# Antibody Fv against a bacterial UPF0102 protein: a design review

The target is UPF0102 protein US82_C0021G0005 from Bacteria; the sequence shown may be a single domain of it. The binder is an antibody Fv, with its heavy chain variable domain written HC and its light chain variable domain LC. No laboratory test stands behind anything here: the structures, and every stated effect on binding, come from a structure prediction model.

Target sequence: MSIFKRKGSLSVGERGEKAAAEYLKGAGYSILETNFCNKTGHRIGEIDILAKHGEEIVFVEVKTRIITQNQILPEENITNSKLYKLSKIAAFYINKNNLQNVAYRFDAITLIADSNENKAKLKHIRNIFI

Starting binder sequence: VH: EVQLVQSGPELKKPGASVKVSCKASGYTFTESTLNWVRQAPGQGLEWMGWISAYTGEPTYADDFKGRFVFSLDTSVSTAYLQISSLKAEDTAVYYCERLSEDGNWGQGTLVTVSS VL: DIQVTQSPSSLSASVGDRVTITCITSTDIIIFLNWYQQKPGKVPKLLISGASKLQPGVPSRFSGSGSGTDFTLTISSLQPEDVATYYCLQRFRRSSTFGQGTKVEIK

Predicted starting complex, target first:
């Protein structure tokens, strides 16, 4: 997938999220929502992509990195603080949609874009916590 | 109507192996996740782990990493629990449970390990 | 592993009494706690999911409350058919842990 081939003025992050959603669809996921957040009350957080894989609900964090000719970017781990915030907004979604006893997980998708070659590499990391 | 039908009771000696089956019907087996739960006689419930019938990927509780193996045969909508090197303390009822809002449970399989 | 401490381990109460059972977790599990009922000789039955969602067909005298690390199952007016062992289960992310169980009996 290439995040550089989109028309219009979408940000790199928005193109990355769209590319991640297209990857997930091709991998057999159903996309339920993008950029989900709570609309009322104290702000809890945001989920980049909400998907379904079989009966499992999958909360996806998308990270897009642009490389320069002098950089090799290491994969970044999601912090415990970030995982907690993701779990809180996931709980809100689960309560809102009556999914309290349905299997769920958190995944990450990293896109590393090479602007010189107008292409990106995608890494899908399943179940980013234990 | 969802049903999880488990295999019958087993009597085994220490050191043997056993394979418990859990045959599912009434839902799309390959889209679900199944738990395995143990209950020793007169004791509480103990979560052993689960397996995704969609991906085939198991997750084991710490105390069940090693001798306990979850597997599937999707052609017959059946999940399996295999226990190797059986010990007396493995004597228990073993349940399968579908992760769903309905909370579907198999009837349990008694495995008795005695010399 | 997330530890779950359930209390009391047993209780005896009269018909009509209010009964409370508690579960305390070693870490914040938000709302991801279930309650199960197991009658003698029967398979476990899911009563409450997500701390407070009552399952269809479960009598309204059962309720669940709590979040974070402290959770409570309440039977507002104990009935003879409520004699059972009750278990909480944390289901945070991809792990689960049962509480030790609470055996409820009628005096």
């Amino acid at each position: 997938m290439s995040i550089f081939k989109r028309k219009g003025s979408l940000s790199v992050g928005e193109r990355g999220e769209k590319a991640a959603a297209e990857y997930l669809k091709g991998a057999g996921y159903s996309i339920l929502e993008t950029n989900f957040c709570n609309k009322t009350g104290h702000r809890i957080g945001e989920i980049d992509i909400l998907a379904k894989h079989g009966e499992e609900i999958v909360f996806v964090e998308v990270k897009t990195r642009i490389i320069t000719q002098n950089q090799i970017l290491p994969e970044e781990n999601i912090t415990n603080s970030k995982l907690y915030k993701l779990s809180k907004i996931a709980a809100f979604y689960i309560n809102k949609n009556n999914l309290q006893n349905v299997a769920y997980r958190f995944d990450a998708i990293t896109l590393i874009a090479d602007s010189n070659e107008n292409k990106a590499k995608l890494k899908h990391i399943r179940n980013i916590f234990i | 109507e969802v049903q999880l039908v488990q295999s019958g009771p087993e009597l085994k000696k220490p050191g043997a192996s056993v394979k418990v089956s859990c045959k599912a019907s009434g839902y799309t087996f390959t889209e679900s996740t199944l738990n395995w739960v143990r209950q020793a006689p007169g004791q509480g419930l103990e979560w052993m782990g689960w397996i995704s019938a969609y991906t085939g990927e198991p997750t084991y509780a710490d105390d069940f990493k090693g001798r306990f193996v979850f597997s599937l045969d999707t052609s017959v909508s059946t999940a399996y629990l295999q226990i190797s090197s059986l010990k007396a303390e493995d004597t228990a009822v073993y349940y399968c449970e579908r992760l769903s809002e309905d909370g579907n449970w198999g009837q349990g399989t008694l495995v008795t390990v005695s010399s | 592993d997330i530890q779950v401490t359930q209390s009391p381990s047993s209780l005896s109460a009269s018909v009509g009494d209010r009964v409370t059972i508690t579960c305390i977790t070693s870490t914040d599990i938000i709302i991801f706690l279930n309650w199960y009922q197991q009658k003698p000789g029967k398979v476990p039955k899911l009563l409450i999911s997500g701390a407070s969602k009552l399952q269809p067909g479960v009598p309204s005298r059962f309720s669940g409350s709590g979040s974070g690390t402290d959770f409570t199952l309440t039977i507002s007016s104990l009935q003879p058919e409520d004699v059972a062992t009750y278990y909480c289960l944390q289901r945070f992310r991809r792990s689960s842990t049962f509480g030790q169980g609470t055996k409820v009996e009628i005096k």

Numbering runs sequentially along each chain shown and follows no antibody scheme. The site on the target combines three surfaces. A helical face presents Leu83, Tyr84, Ser87, Lys88, Ala90, Ala91, Ile94 and Asn95. A loop from Asn98 to Ala103 runs alongside it. A more polar edge includes His53, Gly54, Glu55, Glu56 and Arg126. In the starting model, LC CDR-L1 lies on the helical face, LC CDR-L3 reaches target Ser87, Tyr104 and the strand end near Asn127 and Phe129, and the HC covers the Glu55 edge and part of the loop. The starting binder is the first parent sequence.

## 1. LC Ile30Leu

The LC Ile30Leu substitution is predicted to reduce affinity for the target. The parent sequence stays as it is.

LC Ile30 sits in CDR-L1 and packs on target Tyr84, Ser87 and Lys88. With leucine, the model no longer settles on a reliable placement, so the new contacts cannot be read. Both side chains are greasy and equal in size, so the difference probably lies in shape: isoleucine branches closer to the backbone.

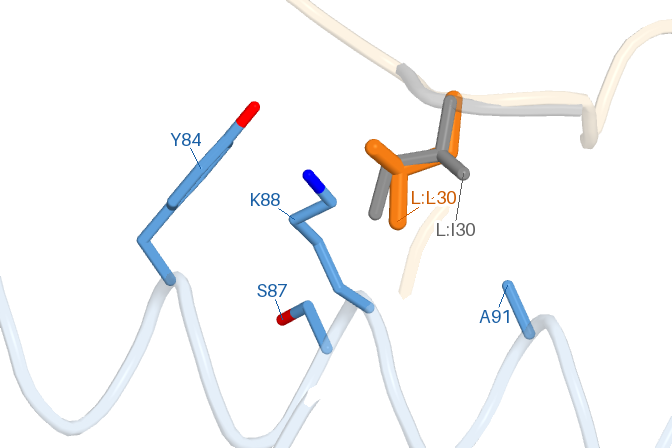
Close-up of LC Ile30Leu near target Tyr84, Ser87, Lys88 and Ala91, with the old side chain in gray, the new one in orange and the target's residues in blue. These views use one predicted model apiece and draw its polar contacts as dashes; the description keeps to bonds found in a majority of the models.

## 2. LC Ser49Asn

Following LC Ser49Asn, the modelled binder–target complex shows severely impaired binding. Serine is retained.

LC Ser49 is a framework residue next to CDR-L2, and it packs on target Gln100. The asparagine design yields no trustworthy arrangement at the interface. Asparagine is polar like serine but larger, so a likely reason is that this spot has little room to spare.

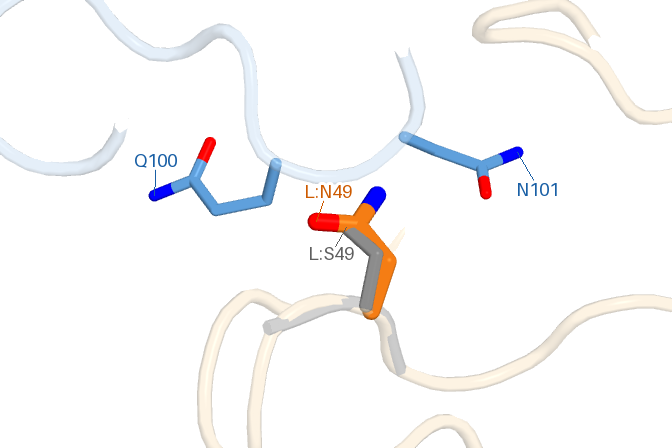
Close-up of LC Ser49Asn near target Gln100 and Asn101.

## 3. HC Glu31Ser with HC Ser32Arg

The variant carrying HC Glu31Ser and HC Ser32Arg probably binds less strongly, by the model's estimate. Neither change is kept.

Both residues are in CDR-H1. In the parent sequence, HC Glu31 packs on target Gly54 and Glu55 and forms a backbone-to-backbone hydrogen bond with Glu55, although its own negative charge lies close to that of Glu55. HC Ser32 hydrogen-bonds to the same glutamate. The new pair gives no dependable pose, so the contacts do not explain why an added positive charge fails to help beside an acid, nor which change matters more.

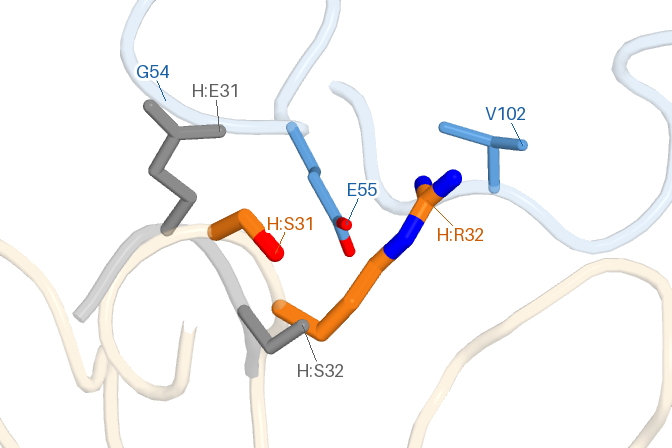
Close-up of HC Glu31Ser and HC Ser32Arg, laid onto the earlier design's pose, near target Gly54, Glu55 and Val102.

## 4. HC Glu31Asp with LC Phe92Tyr

Two changes are assessed together, HC Glu31Asp and LC Phe92Tyr. Verdict: a predicted gain. Both enter the parent sequence.

HC Asp31 keeps the packing on target Gly54 and Glu55 and the backbone hydrogen bond to Glu55, but the close approach of like charges is no longer seen. The shorter acid may ease that repulsion. LC Tyr92, in CDR-L3, packs on target Ser87 as phenylalanine did. Elsewhere, HC Thr33 now packs on target Ala103, while LC Arg91 packs on target Asn101 and its side chain hydrogen-bonds to the backbone of Val102. The two changes are not tested apart, so the credit is shared.

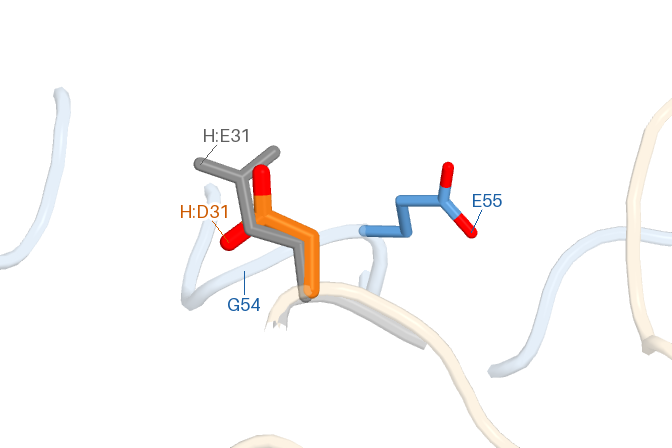
Close-up of HC Glu31Asp near target Gly54 and Glu55.

## 5. LC Phe32Ile with LC Gly50Ile

Here LC Phe32Ile and LC Gly50Ile are examined. Binding to the target is predicted to be strongly diminished by the pair, and the parent sequence is unchanged.

LC Phe32, in CDR-L1, packs on target Ala91, Ile94 and Tyr104. LC Gly50, in CDR-L2, makes only slight contact with target Asn95 and Gln100. Once both are isoleucine, the model cannot place the interface with any confidence. One plausible cause is the loss of a flat aromatic ring at position 32, but the added bulk at position 50 could matter as much.

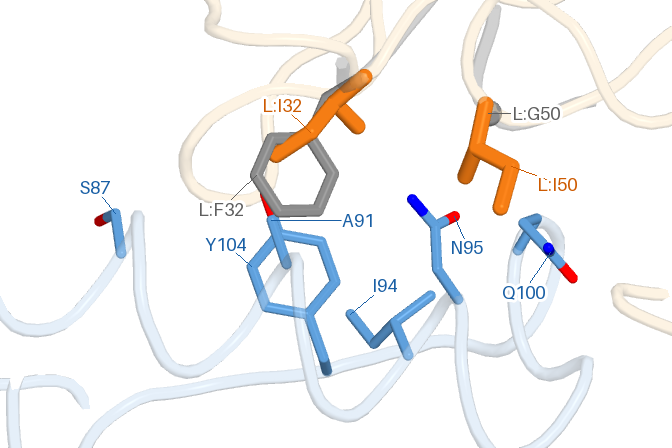
Close-up of LC Phe32Ile and LC Gly50Ile, laid onto the earlier design's pose, near target Ser87, Ala91, Ile94, Asn95, Gln100 and Tyr104.

## 6. HC Tyr54His with LC Ile31Met

The HC Tyr54His and LC Ile31Met substitutions together are predicted to enhance affinity for the target. Both are carried forward.

HC Tyr54, in CDR-H2, packs on target His53 and Gly54. Histidine keeps that packing and adds a hydrogen bond to target His53. In CDR-L1, LC Ile31 packs on target Ala91, and methionine extends this to Ile94, probably because its side chain is longer. Each change brings a new contact, but the design does not show how much either contributes.

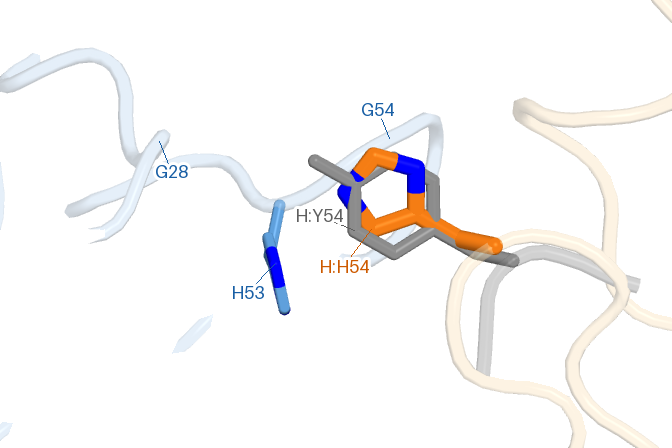
Close-up of HC Tyr54His near target Gly28, His53 and Gly54.

## 7. LC Tyr92Ile with LC Arg94Leu

Following LC Tyr92Ile and LC Arg94Leu, the binder–target complex shows impaired binding in the prediction. The parent sequence keeps tyrosine and arginine.

Both residues are in CDR-L3. LC Tyr92 packs on and hydrogen-bonds to target Ser87; isoleucine loses both contacts and retains only a backbone hydrogen bond to target Tyr104. LC Arg94 forms a salt bridge with target Glu56, hydrogen-bonds to Asn127 and packs on Arg105, Asn127 and Ile130. Leucine keeps only the packing on Asn127 and Ile130. The combined loss of polar contacts may account for the result, without showing which position drives it.

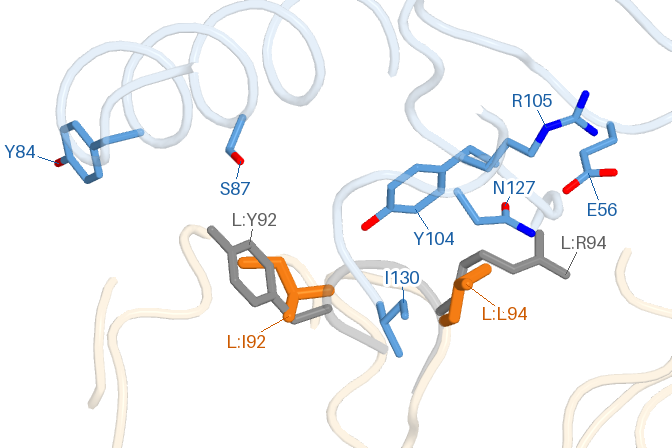
Close-up of LC Tyr92Ile and LC Arg94Leu near target Glu56, Tyr84, Ser87, Tyr104, Arg105, Asn127 and Ile130.

## 8. HC Ser52Asn with HC Glu101Pro

The variant with HC Ser52Asn and HC Glu101Pro probably binds about as strongly as the parent sequence, according to the model. It is not adopted.

HC Ser52, in CDR-H2, has no steady target contact; asparagine gains a hydrogen bond to target Glu56. HC Glu101, in CDR-H3, packs on target Leu99 and Val102, and proline keeps only Val102. Around them, HC Ser32 gains a hydrogen bond to target Glu55 and HC Leu99 packs on Asn101, while HC Thr33 loses Ala103 and LC Lys53 loses its hydrogen bond to Gln100. Gains and losses appear to offset each other.

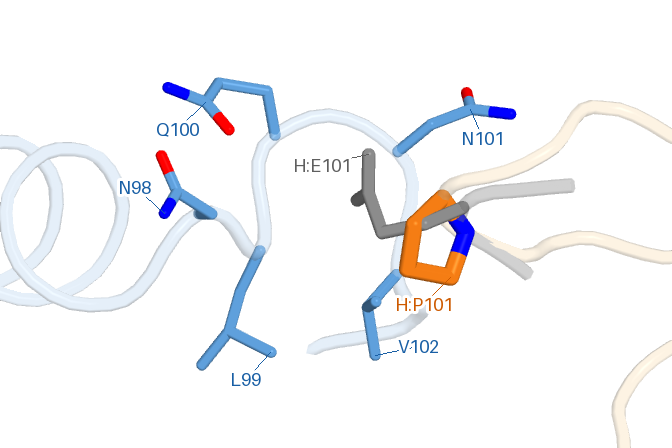
Close-up of HC Glu101Pro near target Asn98, Leu99, Gln100, Asn101 and Val102.

## 9. HC Asp31Glu with HC Glu97Ser

The next changes are HC Asp31Glu and HC Glu97Ser. Verdict: a large predicted loss. Aspartate and glutamate stay in place.

HC Asp31 packs on target Gly54 and Glu55 and shares a backbone hydrogen bond with Glu55. HC Glu97, in CDR-H3, only grazes target Asn101. The altered pair leaves the model without a credible pose. Returning the longer acid to position 31 may bring back the crowding of like charges near target Glu55, but the serine at 97 is an equally open suspect.

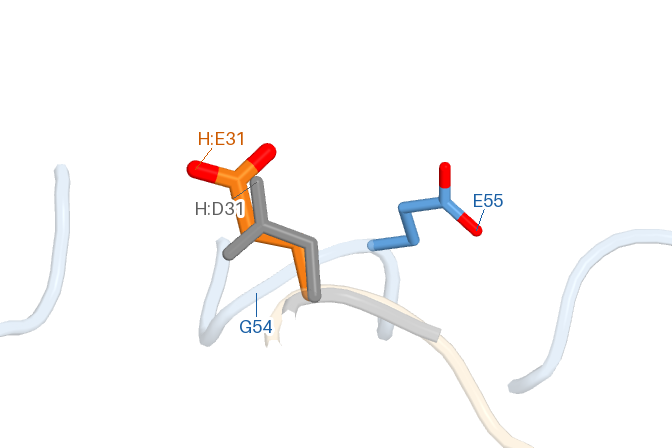
Close-up of HC Asp31Glu, laid onto the earlier design's pose, near target Gly54 and Glu55.

## 10. LC Ile30Val with LC Phe32Leu

Here LC Ile30Val and LC Phe32Leu are examined. Binding to the target is predicted to be diminished by them, so the parent sequence stands.

LC Val30 packs on target Lys88 and Ala91 but gives up isoleucine's contacts with Tyr84 and Ser87. LC Leu32 holds on to Ala91 and Ile94 but loses Tyr104. Nearby, LC Met31 no longer packs on Ile94, and LC Asn34 loses its hydrogen bond to Asn101. The smaller side chains probably cover less of the helical face, though the two effects cannot be separated.

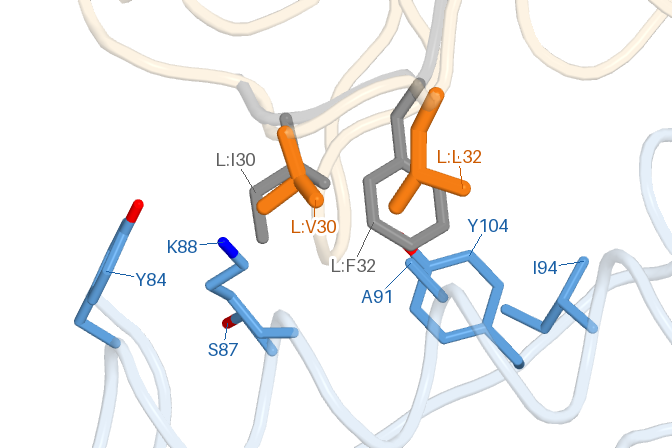
Close-up of LC Ile30Val and LC Phe32Leu near target Tyr84, Ser87, Lys88, Ala91, Ile94 and Tyr104.

## 11. HC Thr33Tyr

The HC Thr33Tyr substitution is predicted to be roughly neutral with respect to affinity for the target. Threonine remains.

HC Thr33, in CDR-H1, packs on target Ala103. Tyrosine keeps that contact, and also packs on and hydrogen-bonds to target Glu56. Against this, HC His54 loses its packing on Gly54, LC Leu46 loses Asn101, and LC Arg91 loses its backbone hydrogen bond to Tyr104. The new local contacts are probably paid for by these small losses.

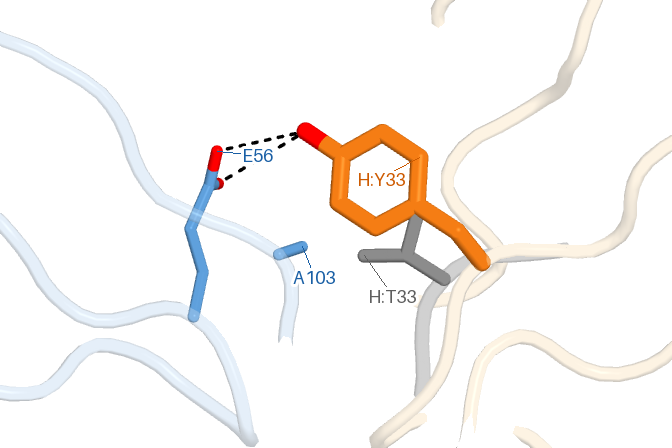
Close-up of HC Thr33Tyr near target Glu56 and Ala103.

## 12. LC Phe32Trp

Following LC Phe32Trp, the binder–target complex shows improved binding in the prediction. Tryptophan joins the parent sequence.

LC Phe32 packs on target Ala91, Ile94 and Tyr104. Tryptophan keeps all three and adds Ser87 and Ala90. Its larger aromatic surface probably covers more of the helical face. As the only change in this design, it takes the predicted gain alone.

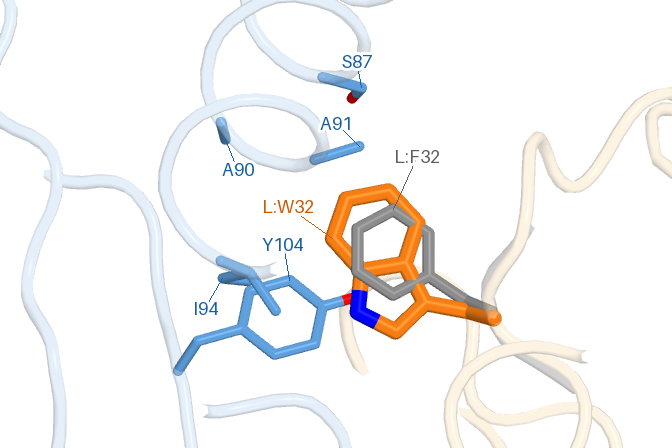
Close-up of LC Phe32Trp near target Ser87, Ala90, Ala91, Ile94 and Tyr104.

## 13. HC Leu99Lys with LC Arg94Tyr

The variant with HC Leu99Lys and LC Arg94Tyr probably binds far less strongly, as modelled. Both changes are dropped.

HC Leu99, in CDR-H3, packs on target Ala103. LC Arg94 hydrogen-bonds to target Asn127 and packs on Asn127 and Phe129. The model finds no convincing pose for the double change. A charged lysine is likely a poor substitute for leucine against an alanine, but the part played by tyrosine at 94 remains unknown.

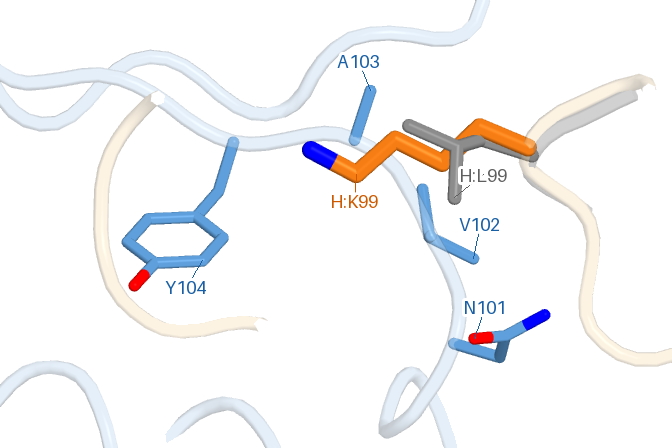
Close-up of HC Leu99Lys, laid onto the earlier design's pose, near target Asn101, Val102, Ala103 and Tyr104.

## 14. LC Lys53Ser with LC Arg93Pro

This design combines LC Lys53Ser and LC Arg93Pro. Verdict: a large predicted loss. The parent sequence is kept.

LC Lys53, in CDR-L2, packs on target Gln100, and its side chain hydrogen-bonds to the backbone of Asn98; serine has only a hydrogen bond to Gln100. LC Arg93, in CDR-L3, packs on Leu83 and Phe129 and makes a backbone hydrogen bond to Tyr104. Proline loses only Leu83. LC Trp32 also loses its packing on Ser87. These contact losses look modest beside so large a drop, and they do not fully explain it.

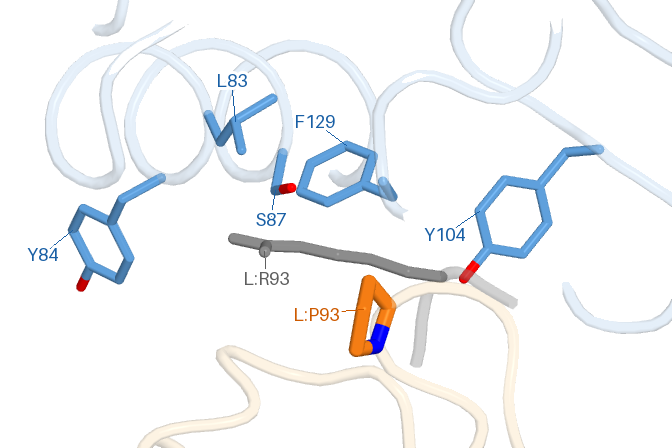
Close-up of LC Arg93Pro near target Leu83, Tyr84, Ser87, Tyr104 and Phe129.

## 15. LC Arg91Lys

Here LC Arg91Lys is examined. Binding to the target is predicted to be diminished by it, and arginine is retained.

LC Arg91, in CDR-L3, packs on target Asn101, and its side chain hydrogen-bonds to the backbone of Gln100 and Val102. Lysine replaces these contacts with one hydrogen bond to Asn101; the residue's own backbone hydrogen bond to Tyr104 survives. Both side chains are positively charged, so charge alone is probably not enough here, and arginine's greater capacity for hydrogen bonding seems to matter.

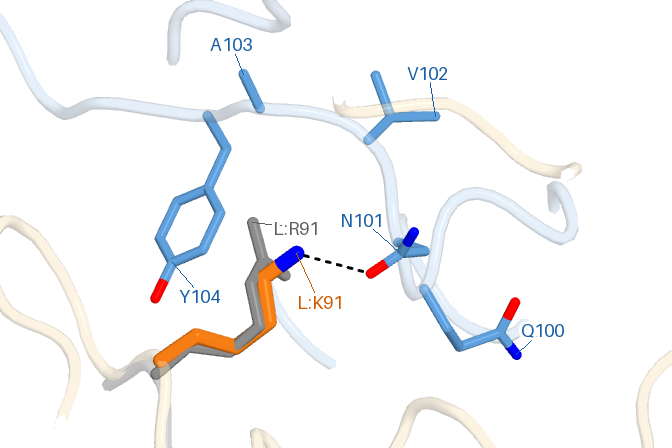
Close-up of LC Arg91Lys near target Gln100, Asn101, Val102, Ala103 and Tyr104.

## 16. LC Ser49Gly with LC Arg94Phe

The LC Ser49Gly and LC Arg94Phe substitutions together are predicted to be about neutral with respect to affinity for the target. They are not taken up.

LC Gly49 has only faint contact with target Asn95 and Gln100, where serine packs on Gln100. LC Phe94 gives up arginine's contacts with Asn127, keeps Phe129 and adds Ile128 and Ile130. Greasy packing probably makes up for the lost polar contact, although shifts in LC Met31, Trp32 and Asn34 also accompany the pair.

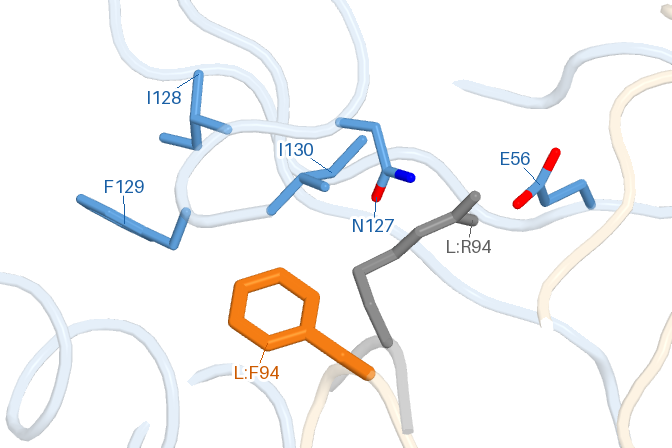
Close-up of LC Arg94Phe near target Glu56, Asn127, Ile128, Phe129 and Ile130.

## The best design

The best design is the parent sequence as it stands after LC Phe32Trp. It differs from the starting binder by HC Glu31Asp, HC Tyr54His, LC Ile31Met, LC Phe32Trp and LC Phe92Tyr, and is predicted to bind far better than that starting point.

Best binder sequence: VH: EVQLVQSGPELKKPGASVKVSCKASGYTFTDSTLNWVRQAPGQGLEWMGWISAHTGEPTYADDFKGRFVFSLDTSVSTAYLQISSLKAEDTAVYYCERLSEDGNWGQGTLVTVSS VL: DIQVTQSPSSLSASVGDRVTITCITSTDIIMWLNWYQQKPGKVPKLLISGASKLQPGVPSRFSGSGSGTDFTLTISSLQPEDVATYYCLQRYRRSSTFGQGTKVEIK

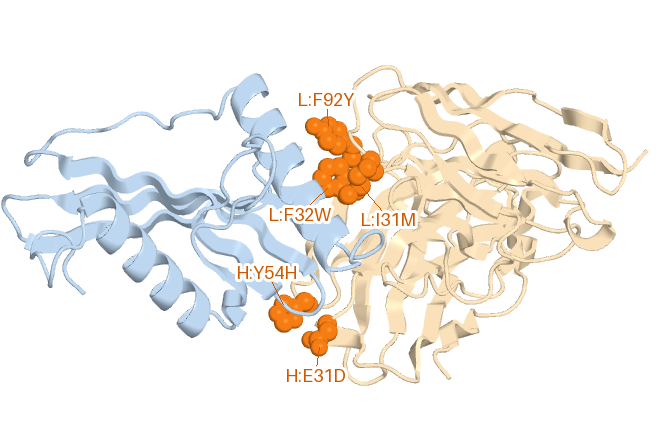
The whole final complex, with the target in pale blue, the binder in pale orange and the side chains that differ from the start as orange spheres.

## What this target wants from a binder

The predictions favor a greasy, aromatic LC CDR-L1 on the target's helical face. Position 32 gives the clearest lesson: tryptophan beats phenylalanine on its own, while leucine and isoleucine appear only in losing pairs. Isoleucine suits position 30, where leucine alone does worse and valine falls in a losing pair. Methionine at 31 belongs to a winning pair, so its own share is unproven.

Along the target's 98–103 loop, LC Arg91 is worth keeping, since even lysine costs predicted affinity. LC position 49 should stay small: asparagine is heavily penalized, while glycine is tolerated alongside Phe94. LC Lys53, LC Arg93, LC Gly50 and HC Leu99 are best left alone, though each was changed only as part of a losing pair.

In LC CDR-L3, tyrosine at 92 is a reasonable choice, supported only by paired changes. Position 94 is less settled: leucine and tyrosine sit in losing pairs, phenylalanine in a neutral one.

At the Glu55 edge, a short acid at HC 31 is favored over a longer one, again only from pairs, and histidine at HC 54 comes with a gain. HC Arg98 and HC Glu57, modelled in salt bridges with target Glu55 and Arg126, are untested but sensible to preserve. HC 33 accepts threonine or tyrosine about equally. The main things to avoid are extra bulk beside target Gln100, small side chains in place of the CDR-L1 aromatic, and the assumption that a new contact must bring a net gain.